Researcher: The nanobody covers an acidic, partly aromatic surface of helices and loops on a barnase inhibitor from an unclassified Pseudanabaena.

Target, possibly a single domain: MAKHITQLLPVKPLADQNTKIFYLDGREIQDKQSFLQKVAEVMQFPDYFGYNWDAFEECITDLDWCPAAQYILIYDYPEAFSTAEPEEWMIAYDILRLAVEYWQSTDTPLGVLLFGETLTDRTL

Starting nanobody: QVQLVESGGGLVQAEGSLRLSCLVSGDVSNLRSIGWYRQAPGKQREFVARIFSNGRILYADSVRGRFTISKDNSKKTLYLQMGSLQPEDTAVYYCRLSSGLTYWGQGTQVTVSS

Here is the predicted structure of the unmutated complex.
């Protein structure tokens, strides 16, 4: 099946400068715990990361340990999480959207690219 | 250069209250956020509360409803009002400022006795 790209991007275009790119492989991410473990590894969250949704929001709106002119998070195969635990997925998705919106208020934008297979036949 | 100095820690009885202060000095024109973290003996430092430059406030679940973060820009001071204190709140509390660079204070000890 062809991959479907969903973009959570800042309103202004991303600058062509020092860009930090994070790649999150979602194939083994099927729940909240595995998501938090893997994203903390990929984005190098500090050792005070508490592995809960509040901690995730705090860290992804911080990134002082990874200074850059802009950030891009590539989340591949997100459907493993979204189909297995849809309610927890929506929390993760909402935090990602809030993080993108927060960084738009700064000089350091964050973009998120979700690369999933189409689940188009689901009507919910 | 930014400096952070915490004060207001001490010994308090369970169910008691305490107010921590963090005095900020130096250039904070590019402030992103400022907040409180704590480290109990033998544990990793953990997030407590944070105010973003846009006014948004975030609390850890463990303190939501009991602690209130606030700031007074005229005094360049961040506060943490801690209520309904329990022995598990015993920790060194640190002020942290984020501006693209991280600044930590020296910490202030809070001890909650039963």
């Amino acid at each position: 099946m062809a991959k479907h790209i969903t973009q959570l991007l800042p309103v202004k275009p991303l600058a062509d400068q020092n860009t930090k790119i994070f790649y999150l492989d979602g194939r083994e991410i099927q729940d909240k715990q595995s998501f938090l473990q893997k994203v903390a590894e990929v984005m190098q969250f500090p050792d005070y990361f508490g592995y809960n949704w509040d901690a995730f929001e705090e860290c992804i709106t911080d990134l002082d340990w990874c200074p850059a002119a802009q950030y891009i998070l590539i989340y591949d195969y997100p459907e493993a999480f979204s189909t297995a635990e849809p309610e927890e997925w929506m929390i993760a998705y909402d935090i990602l959207r809030l993080a993108v919106e927060y960084w738009q208020s700064t000089d350091t934008p964050l973009g998120v690219l979700l690369f999933g297979e189409t689940l188009t036949d689901r009507t919910l | 250069q930014v400096q952070l100095v915490e004060s207001g820690g001490g010994l308090v009885q369970a169910e008691g209250s305490l107010r921590l202060s963090c005095l900020v000095s130096g250039d904070v024109s590019n402030l992103r956020s400022i907040g409180w973290y704590r480290q109990a003996p033998g544990k990793q430092r953990e997030f407590v509360a944070r105010i973003f430059s846009n006014g948004r406030i975030l609390y850890a679940d463990s303190v939501r409803g009991r602690f209130t973060i606030s700031k007074d820009n005229s005094k360049k001071t961040l506060y943490l009002q801690m209520g309904s204190l329990q022995p598990e709140d015993t920790a060194v509390y640190y002020c942290r400022l984020s501006s693209g660079l991280t600044y930590w204070g020296q910490g202030t000890q809070v001890t909650v006795s039963s």

Numbering runs sequentially along each chain. How do they meet?

Modeller: The binder's Arg32, Arg50, Arg56 and Arg96 pair with target carboxylates, and its CDR3 loop surrounds the target's Asp64. All structures and binding changes here are computed predictions, not observations.

Researcher: Starting from this working design, how would tryptophan's smaller aromatic relative, tyrosine, in place of Gly100 change the interaction?

Modeller: It is predicted to weaken it greatly. This CDR3 glycine hydrogen-bonds through its backbone to the target's Asp64. With tyrosine no reliable pose emerges, perhaps because the loop cannot accommodate a side chain.

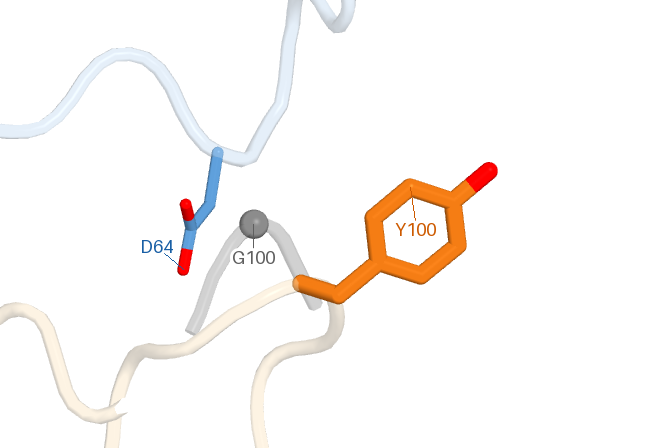
Tyrosine in place of Gly100, overlaid on the earlier pose near Asp64, with the old residue gray, the new orange and the target blue. Throughout, dashed lines are the polar contacts of just the one model drawn; the text goes by what most predictions agree on, which may be fewer bonds.

Researcher: Does asparagine in place of Arg50 make it a weaker binder?

Modeller: Yes, much weaker, in the prediction. From CDR2, arginine forms a salt bridge with the target's Glu58, hydrogen-bonds to the Glu58 and Thr61 backbones, and rests against Asp62. Asparagine lacks that reach and charge, and the pose becomes uncertain.

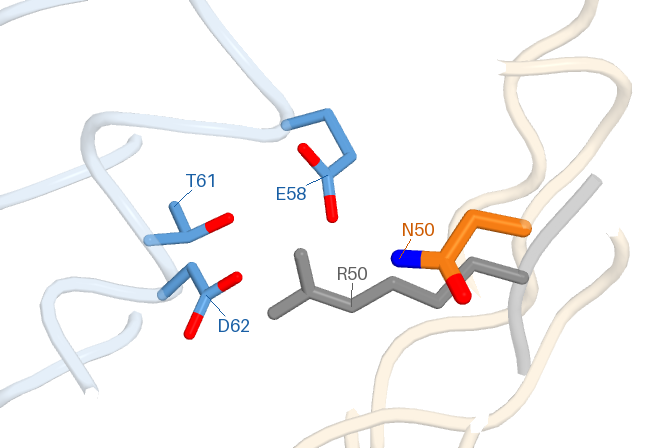
Asparagine in place of Arg50, with the target's Glu58, Thr61 and Asp62.

Researcher: How would binding shift with tyrosine in place of Arg96 and lysine in place of Gly100?

Modeller: Predicted binding falls sharply. Arg96 in CDR3 pairs with the target's Glu58, Asp62 and Asp64, which neutral tyrosine cannot match. No dependable pose remains, and either mutation could be responsible.

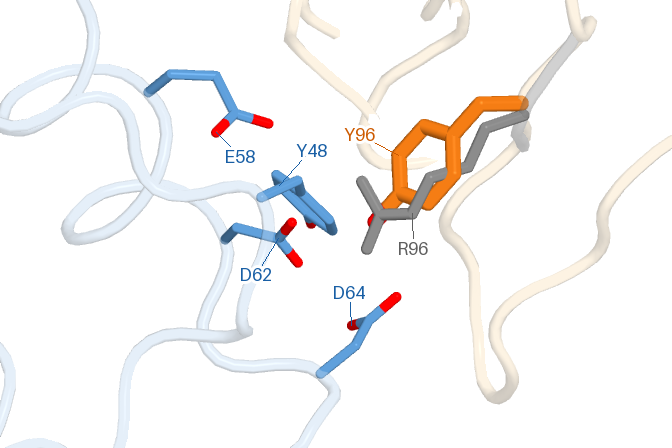
Tyrosine in place of Arg96, overlaid on the earlier pose near the target's Glu58, Asp62 and Asp64.

Researcher: With serine in place of Gly100, how does it compare with the working design?

Modeller: It is expected to bind worse. Serine only grazes the target's Ser105, and the binder's residue 100, Arg32 and Ser98 all lose their bonds to the target's Asp64. Even a small side chain seems to disturb this loop.

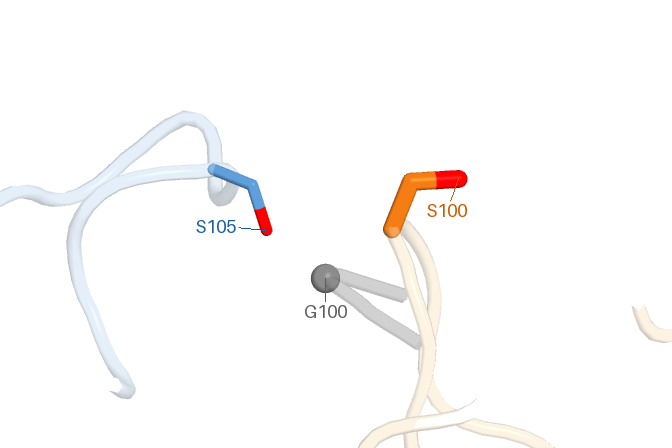
Serine in place of Gly100 near the target's Ser105, with the old binder overlaid on the new pose.

Researcher: What would methionine in place of Ile34, lysine in place of Arg50 and threonine in place of Leu101 do together?

Modeller: They strengthen predicted binding, giving a new working design. Lys50 keeps the salt bridge to the target's Glu58 and adds one to Asp62, though the Thr61 backbone bond goes. The binder's Arg32 gains a backbone hydrogen bond to the target's Tyr102. Residue 34 in CDR1 makes no steady contact, and 101 in CDR3 remains peripheral. Lysine is a plausible cause, but is not isolated.

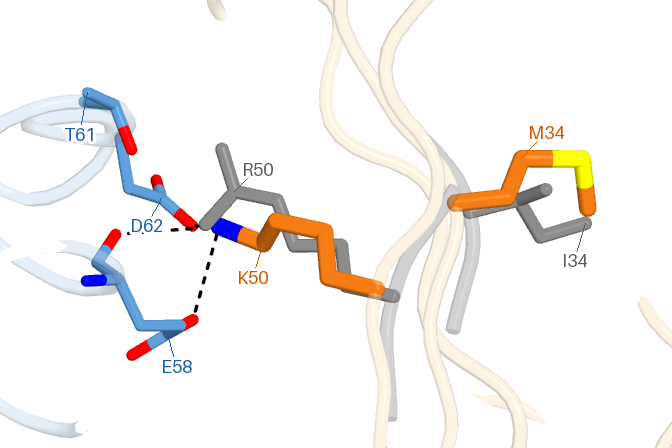
Lysine in place of Arg50 and methionine in place of Ile34, with the target's Glu58, Thr61 and Asp62.

Researcher: Does asparagine in place of Lys50 weaken binding?

Modeller: Yes, the predicted loss is large. The salt bridges to the target's Glu58 and Asp62 vanish, with nothing steady replacing them. This position apparently needs length and positive charge.

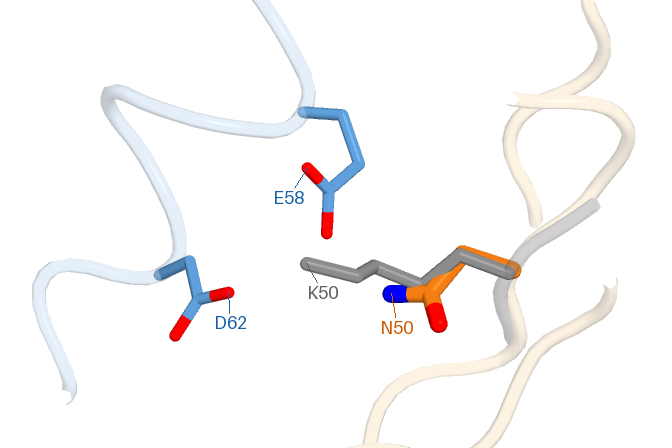
Asparagine in place of Lys50, with the target's Glu58 and Asp62.

Researcher: How would binding shift with valine in place of Leu97?

Modeller: It is expected to stay about level. This CDR3 leucine only brushes the target's Asp64, so valine's lack of contact probably costs little. Leucine stays.

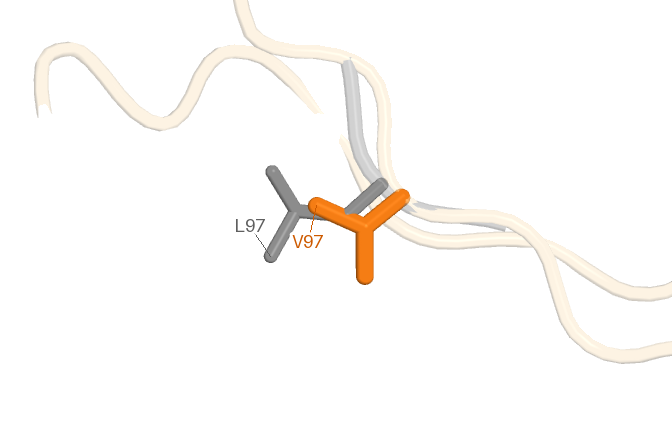
Valine in place of Leu97, with no target residue close enough to draw.

Researcher: How does it compare after tyrosine in place of Arg32 and lysine in place of Thr102?

Modeller: It binds far worse in the model, and the pose shifts. In CDR1, Tyr32 lies against the target's Tyr102, Ser105 and Thr106, giving up arginine's bonds to Asp64 and Thr108. In CDR3, Lys102 trades a hydrogen bond to Asp64 for a salt bridge to Asp62. The new contacts apparently cannot make up for releasing Asp64.

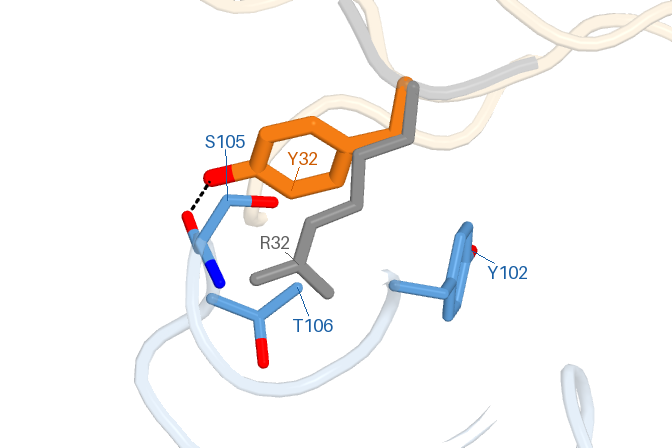
Tyrosine in place of Arg32 near the target's Tyr102, Ser105 and Thr106, with the old binder overlaid on the new pose.

Researcher: How would alanine in place of Ser99 change the interaction?

Modeller: Little change is predicted. Either CDR3 residue only skims the target's Asp64, so the hydroxyl seems dispensable. The binder's Arg32 loses its backbone bond to the target's Tyr102 without evident cost. Serine stays.

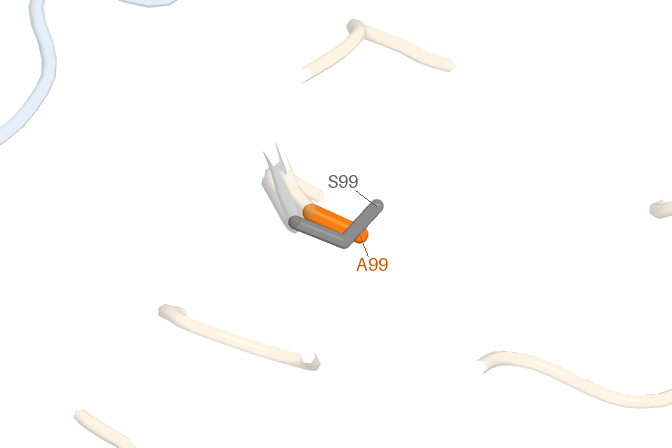
Alanine in place of Ser99, with no target residue within drawing range.

Researcher: Do tryptophan in place of Arg96, tyrosine in place of Ser98 and lysine in place of Gly100 weaken binding?

Modeller: Yes, severely, by prediction. All three original residues bond to the target's Asp64, and the variant has no trustworthy pose. Crowding and the loss of arginine could both contribute.

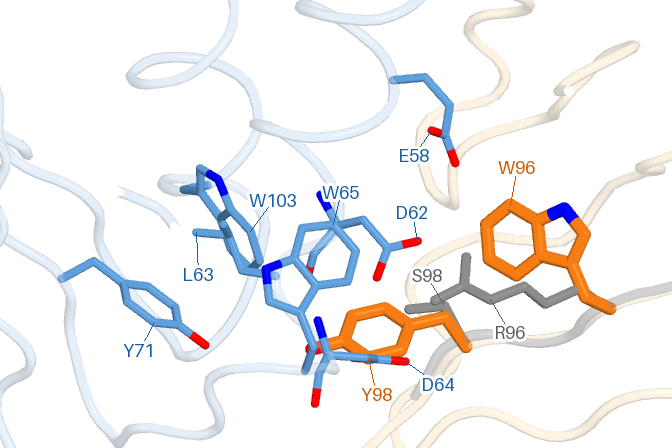
Tryptophan in place of Arg96 and tyrosine in place of Ser98, overlaid on the earlier pose near the target's Asp62, Asp64 and Trp65.

Researcher: How would binding shift with glutamate in place of Arg56 and tyrosine in place of Ser99?

Modeller: Computed binding drops steeply. Residue 56 in CDR2 loses its salt bridge to the target's Glu57, which may now repel it. Tyr99 stays peripheral, while the binder's Arg32 loses hydrogen bonds to the target's Tyr102 and Thr108. Either mutation may contribute.

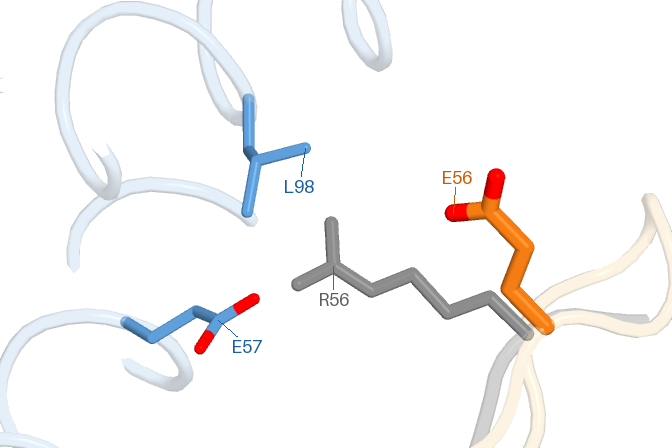
Glutamate in place of Arg56, with the target's Glu57 and Leu98.

Researcher: How does it compare after methionine in place of Arg32 and arginine in place of Lys50?

Modeller: It is predicted to bind much worse. Met32 still touches the target's Trp103 but loses arginine's polar bonds, and the binder's Gly100 releases the target's Asp64. Arg50 recovers its starting contacts, so I suspect position 32, without proof.

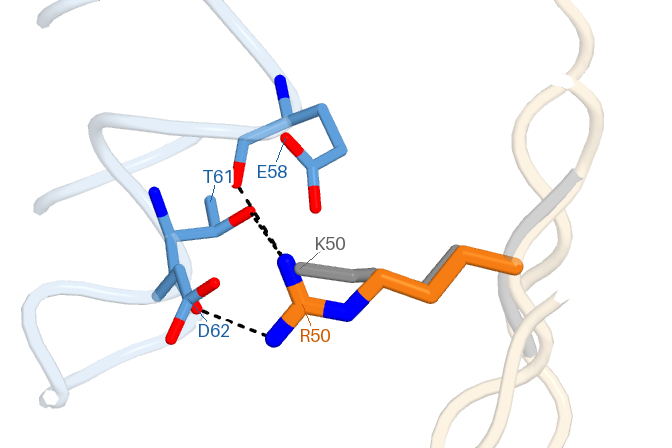
Arginine in place of Lys50, with the target's Glu58, Thr61 and Asp62.

Researcher: What would threonine in place of Asn54 and lysine in place of Thr102 do?

Modeller: They greatly weaken modelled binding. Residue 54 in CDR2 hardly meets the target either way. Lys102 leaves the target's Asp64 to lean on Trp65, and salt bridges break from the binder's Lys50 to the target's Asp62 and from Arg96 to Glu58. Added positive charge seems to need the right placement.

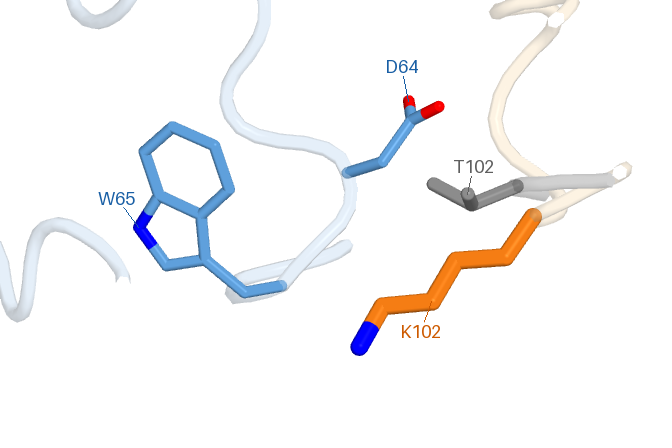
Lysine in place of Thr102, with the target's Asp64 and Trp65.

Researcher: Do proline in place of Phe52, methionine in place of Leu97 and glycine in place of Ser98 weaken binding?

Modeller: Yes, a large drop is predicted. Pro52 in CDR2 keeps contact with the target's Tyr102 but loses Thr61, Gly98 lacks serine's hydrogen bond to Asp64, and Met97 makes no lasting contact. The binder's Lys50 trades the target's Asp62 for Thr61. Proline and glycine may also reshape their loops.

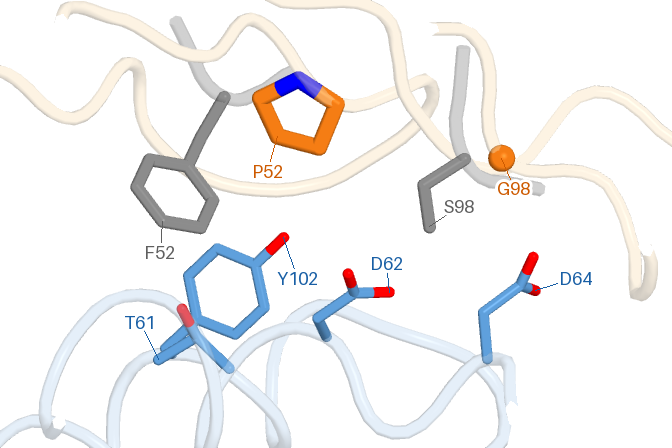
Proline in place of Phe52 and glycine in place of Ser98, with the target's Thr61, Asp62, Asp64 and Tyr102.

Researcher: How would binding shift with leucine in place of Phe52?

Modeller: Predicted binding strengthens, and this becomes the working design. Leucine keeps phenylalanine's contacts with the target's Thr61 and Tyr102, and the binder's Asn54 now settles against that tyrosine. The smaller hydrophobic side chain may allow a closer fit.

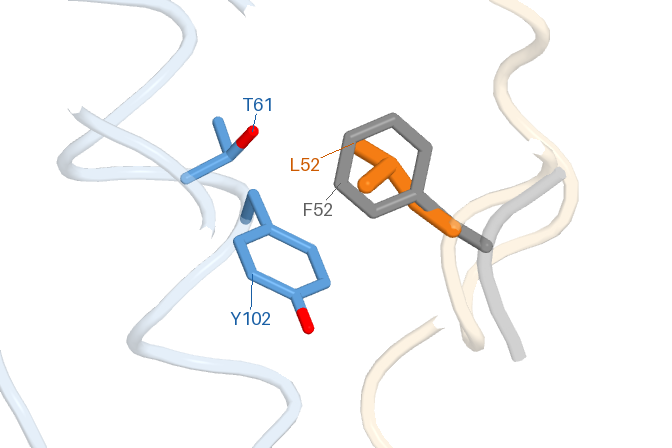
Leucine in place of Phe52, with the target's Thr61 and Tyr102.

Researcher: How does it compare after histidine in place of Leu58 and lysine in place of Thr101?

Modeller: It is expected to bind far worse. His58 in CDR2 still meets the target's Glu57, and Lys101 stays peripheral, so local contacts explain little. In the framework, Tyr37 loses packing against the target's Glu58, and Asp61 its backbone bond to the target's Asp54.

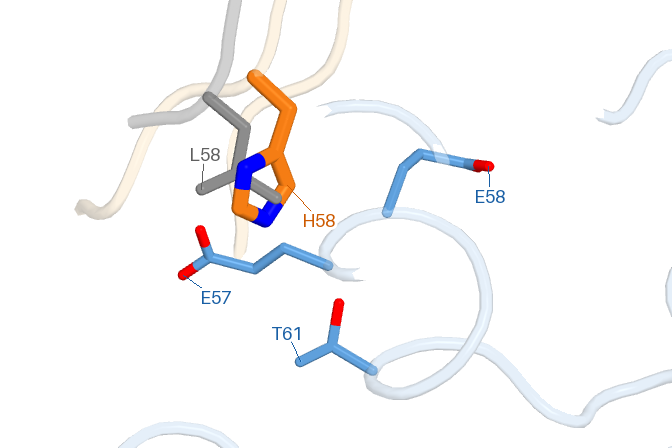
Histidine in place of Leu58, with the target's Glu57, Glu58 and Thr61.

Researcher: What would isoleucine in place of both Leu58 and Thr101 do?

Modeller: The pair strengthens predicted binding and joins the working design. Ile58 rests on the target's Glu57 as leucine does, Ile101 remains marginal, and the binder's Lys50 gains a hydrogen bond to the target's Thr61. A subtle change in fit is possible, but neither mutation can be credited alone.

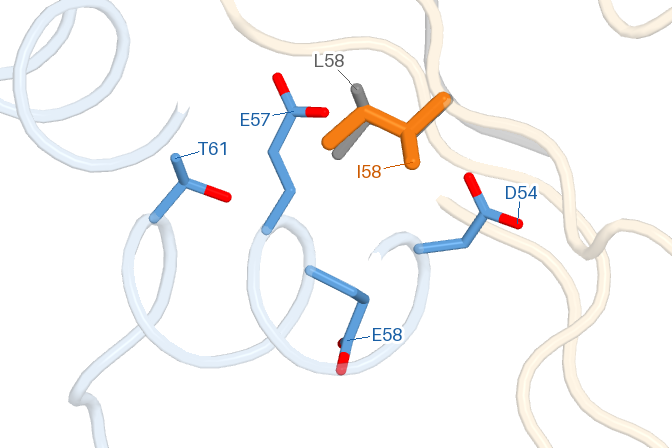
Isoleucine in place of Leu58, with the target's Asp54, Glu57, Glu58 and Thr61.

Researcher: Does arginine in place of Asn54 weaken binding?

Modeller: Yes, greatly, in the prediction. Asparagine sits against the target's Tyr102, whereas arginine yields no convincing pose, possibly because it is too bulky there.

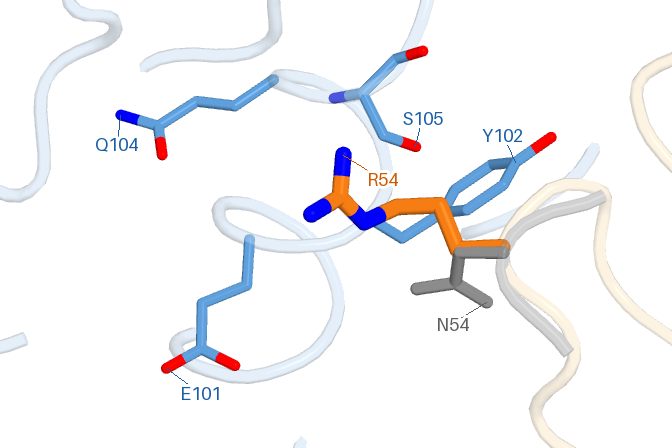
Arginine in place of Asn54, overlaid on the earlier pose near the target's Glu101, Tyr102, Gln104 and Ser105.

Researcher: Which design comes out best overall?

Modeller: The one carrying Met34, Lys50, Leu52, Ile58 and Ile101. It is predicted to bind far better than the start, with a confidently modelled interface.

Final nanobody: QVQLVESGGGLVQAEGSLRLSCLVSGDVSNLRSMGWYRQAPGKQREFVAKILSNGRIIYADSVRGRFTISKDNSKKTLYLQMGSLQPEDTAVYYCRLSSGITYWGQGTQVTVSS

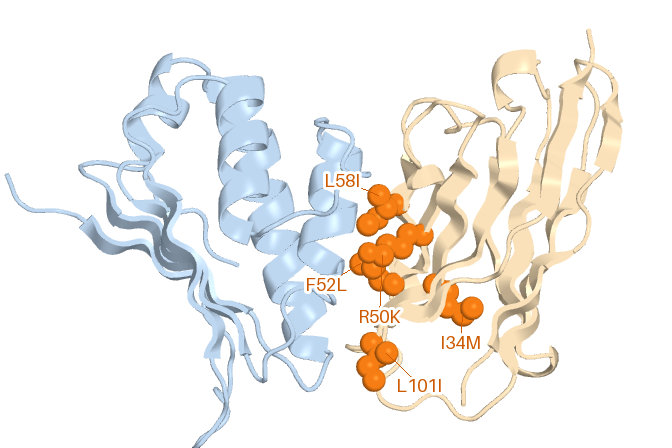
The final complex, with the target pale blue, the binder pale orange and side chains differing from the start as orange spheres.

Researcher: What does this target want from a binder?

Modeller: The predictions favor well-placed positive charges: the binder's Lys50 at the target's Glu58 and Asp62, Arg96 at Asp62 and Asp64, Arg32 at Asp64, and Arg56 at Glu57. They favor small CDR3 residues, Ser98, Gly100 and Thr102, hydrogen-bonding to the target's Asp64. For packing, they favor Leu52 on the target's Thr61 and Tyr102, compact Asn54 beside it, and aliphatic Ile58 on Glu57, with framework Tyr37 and Phe47 against the target's Glu58.

They disfavor neutralizing or reversing those charges, adding a side chain at binder position 100, and putting long basic residues at 54 or 102, though several of these lessons rest on combined mutations.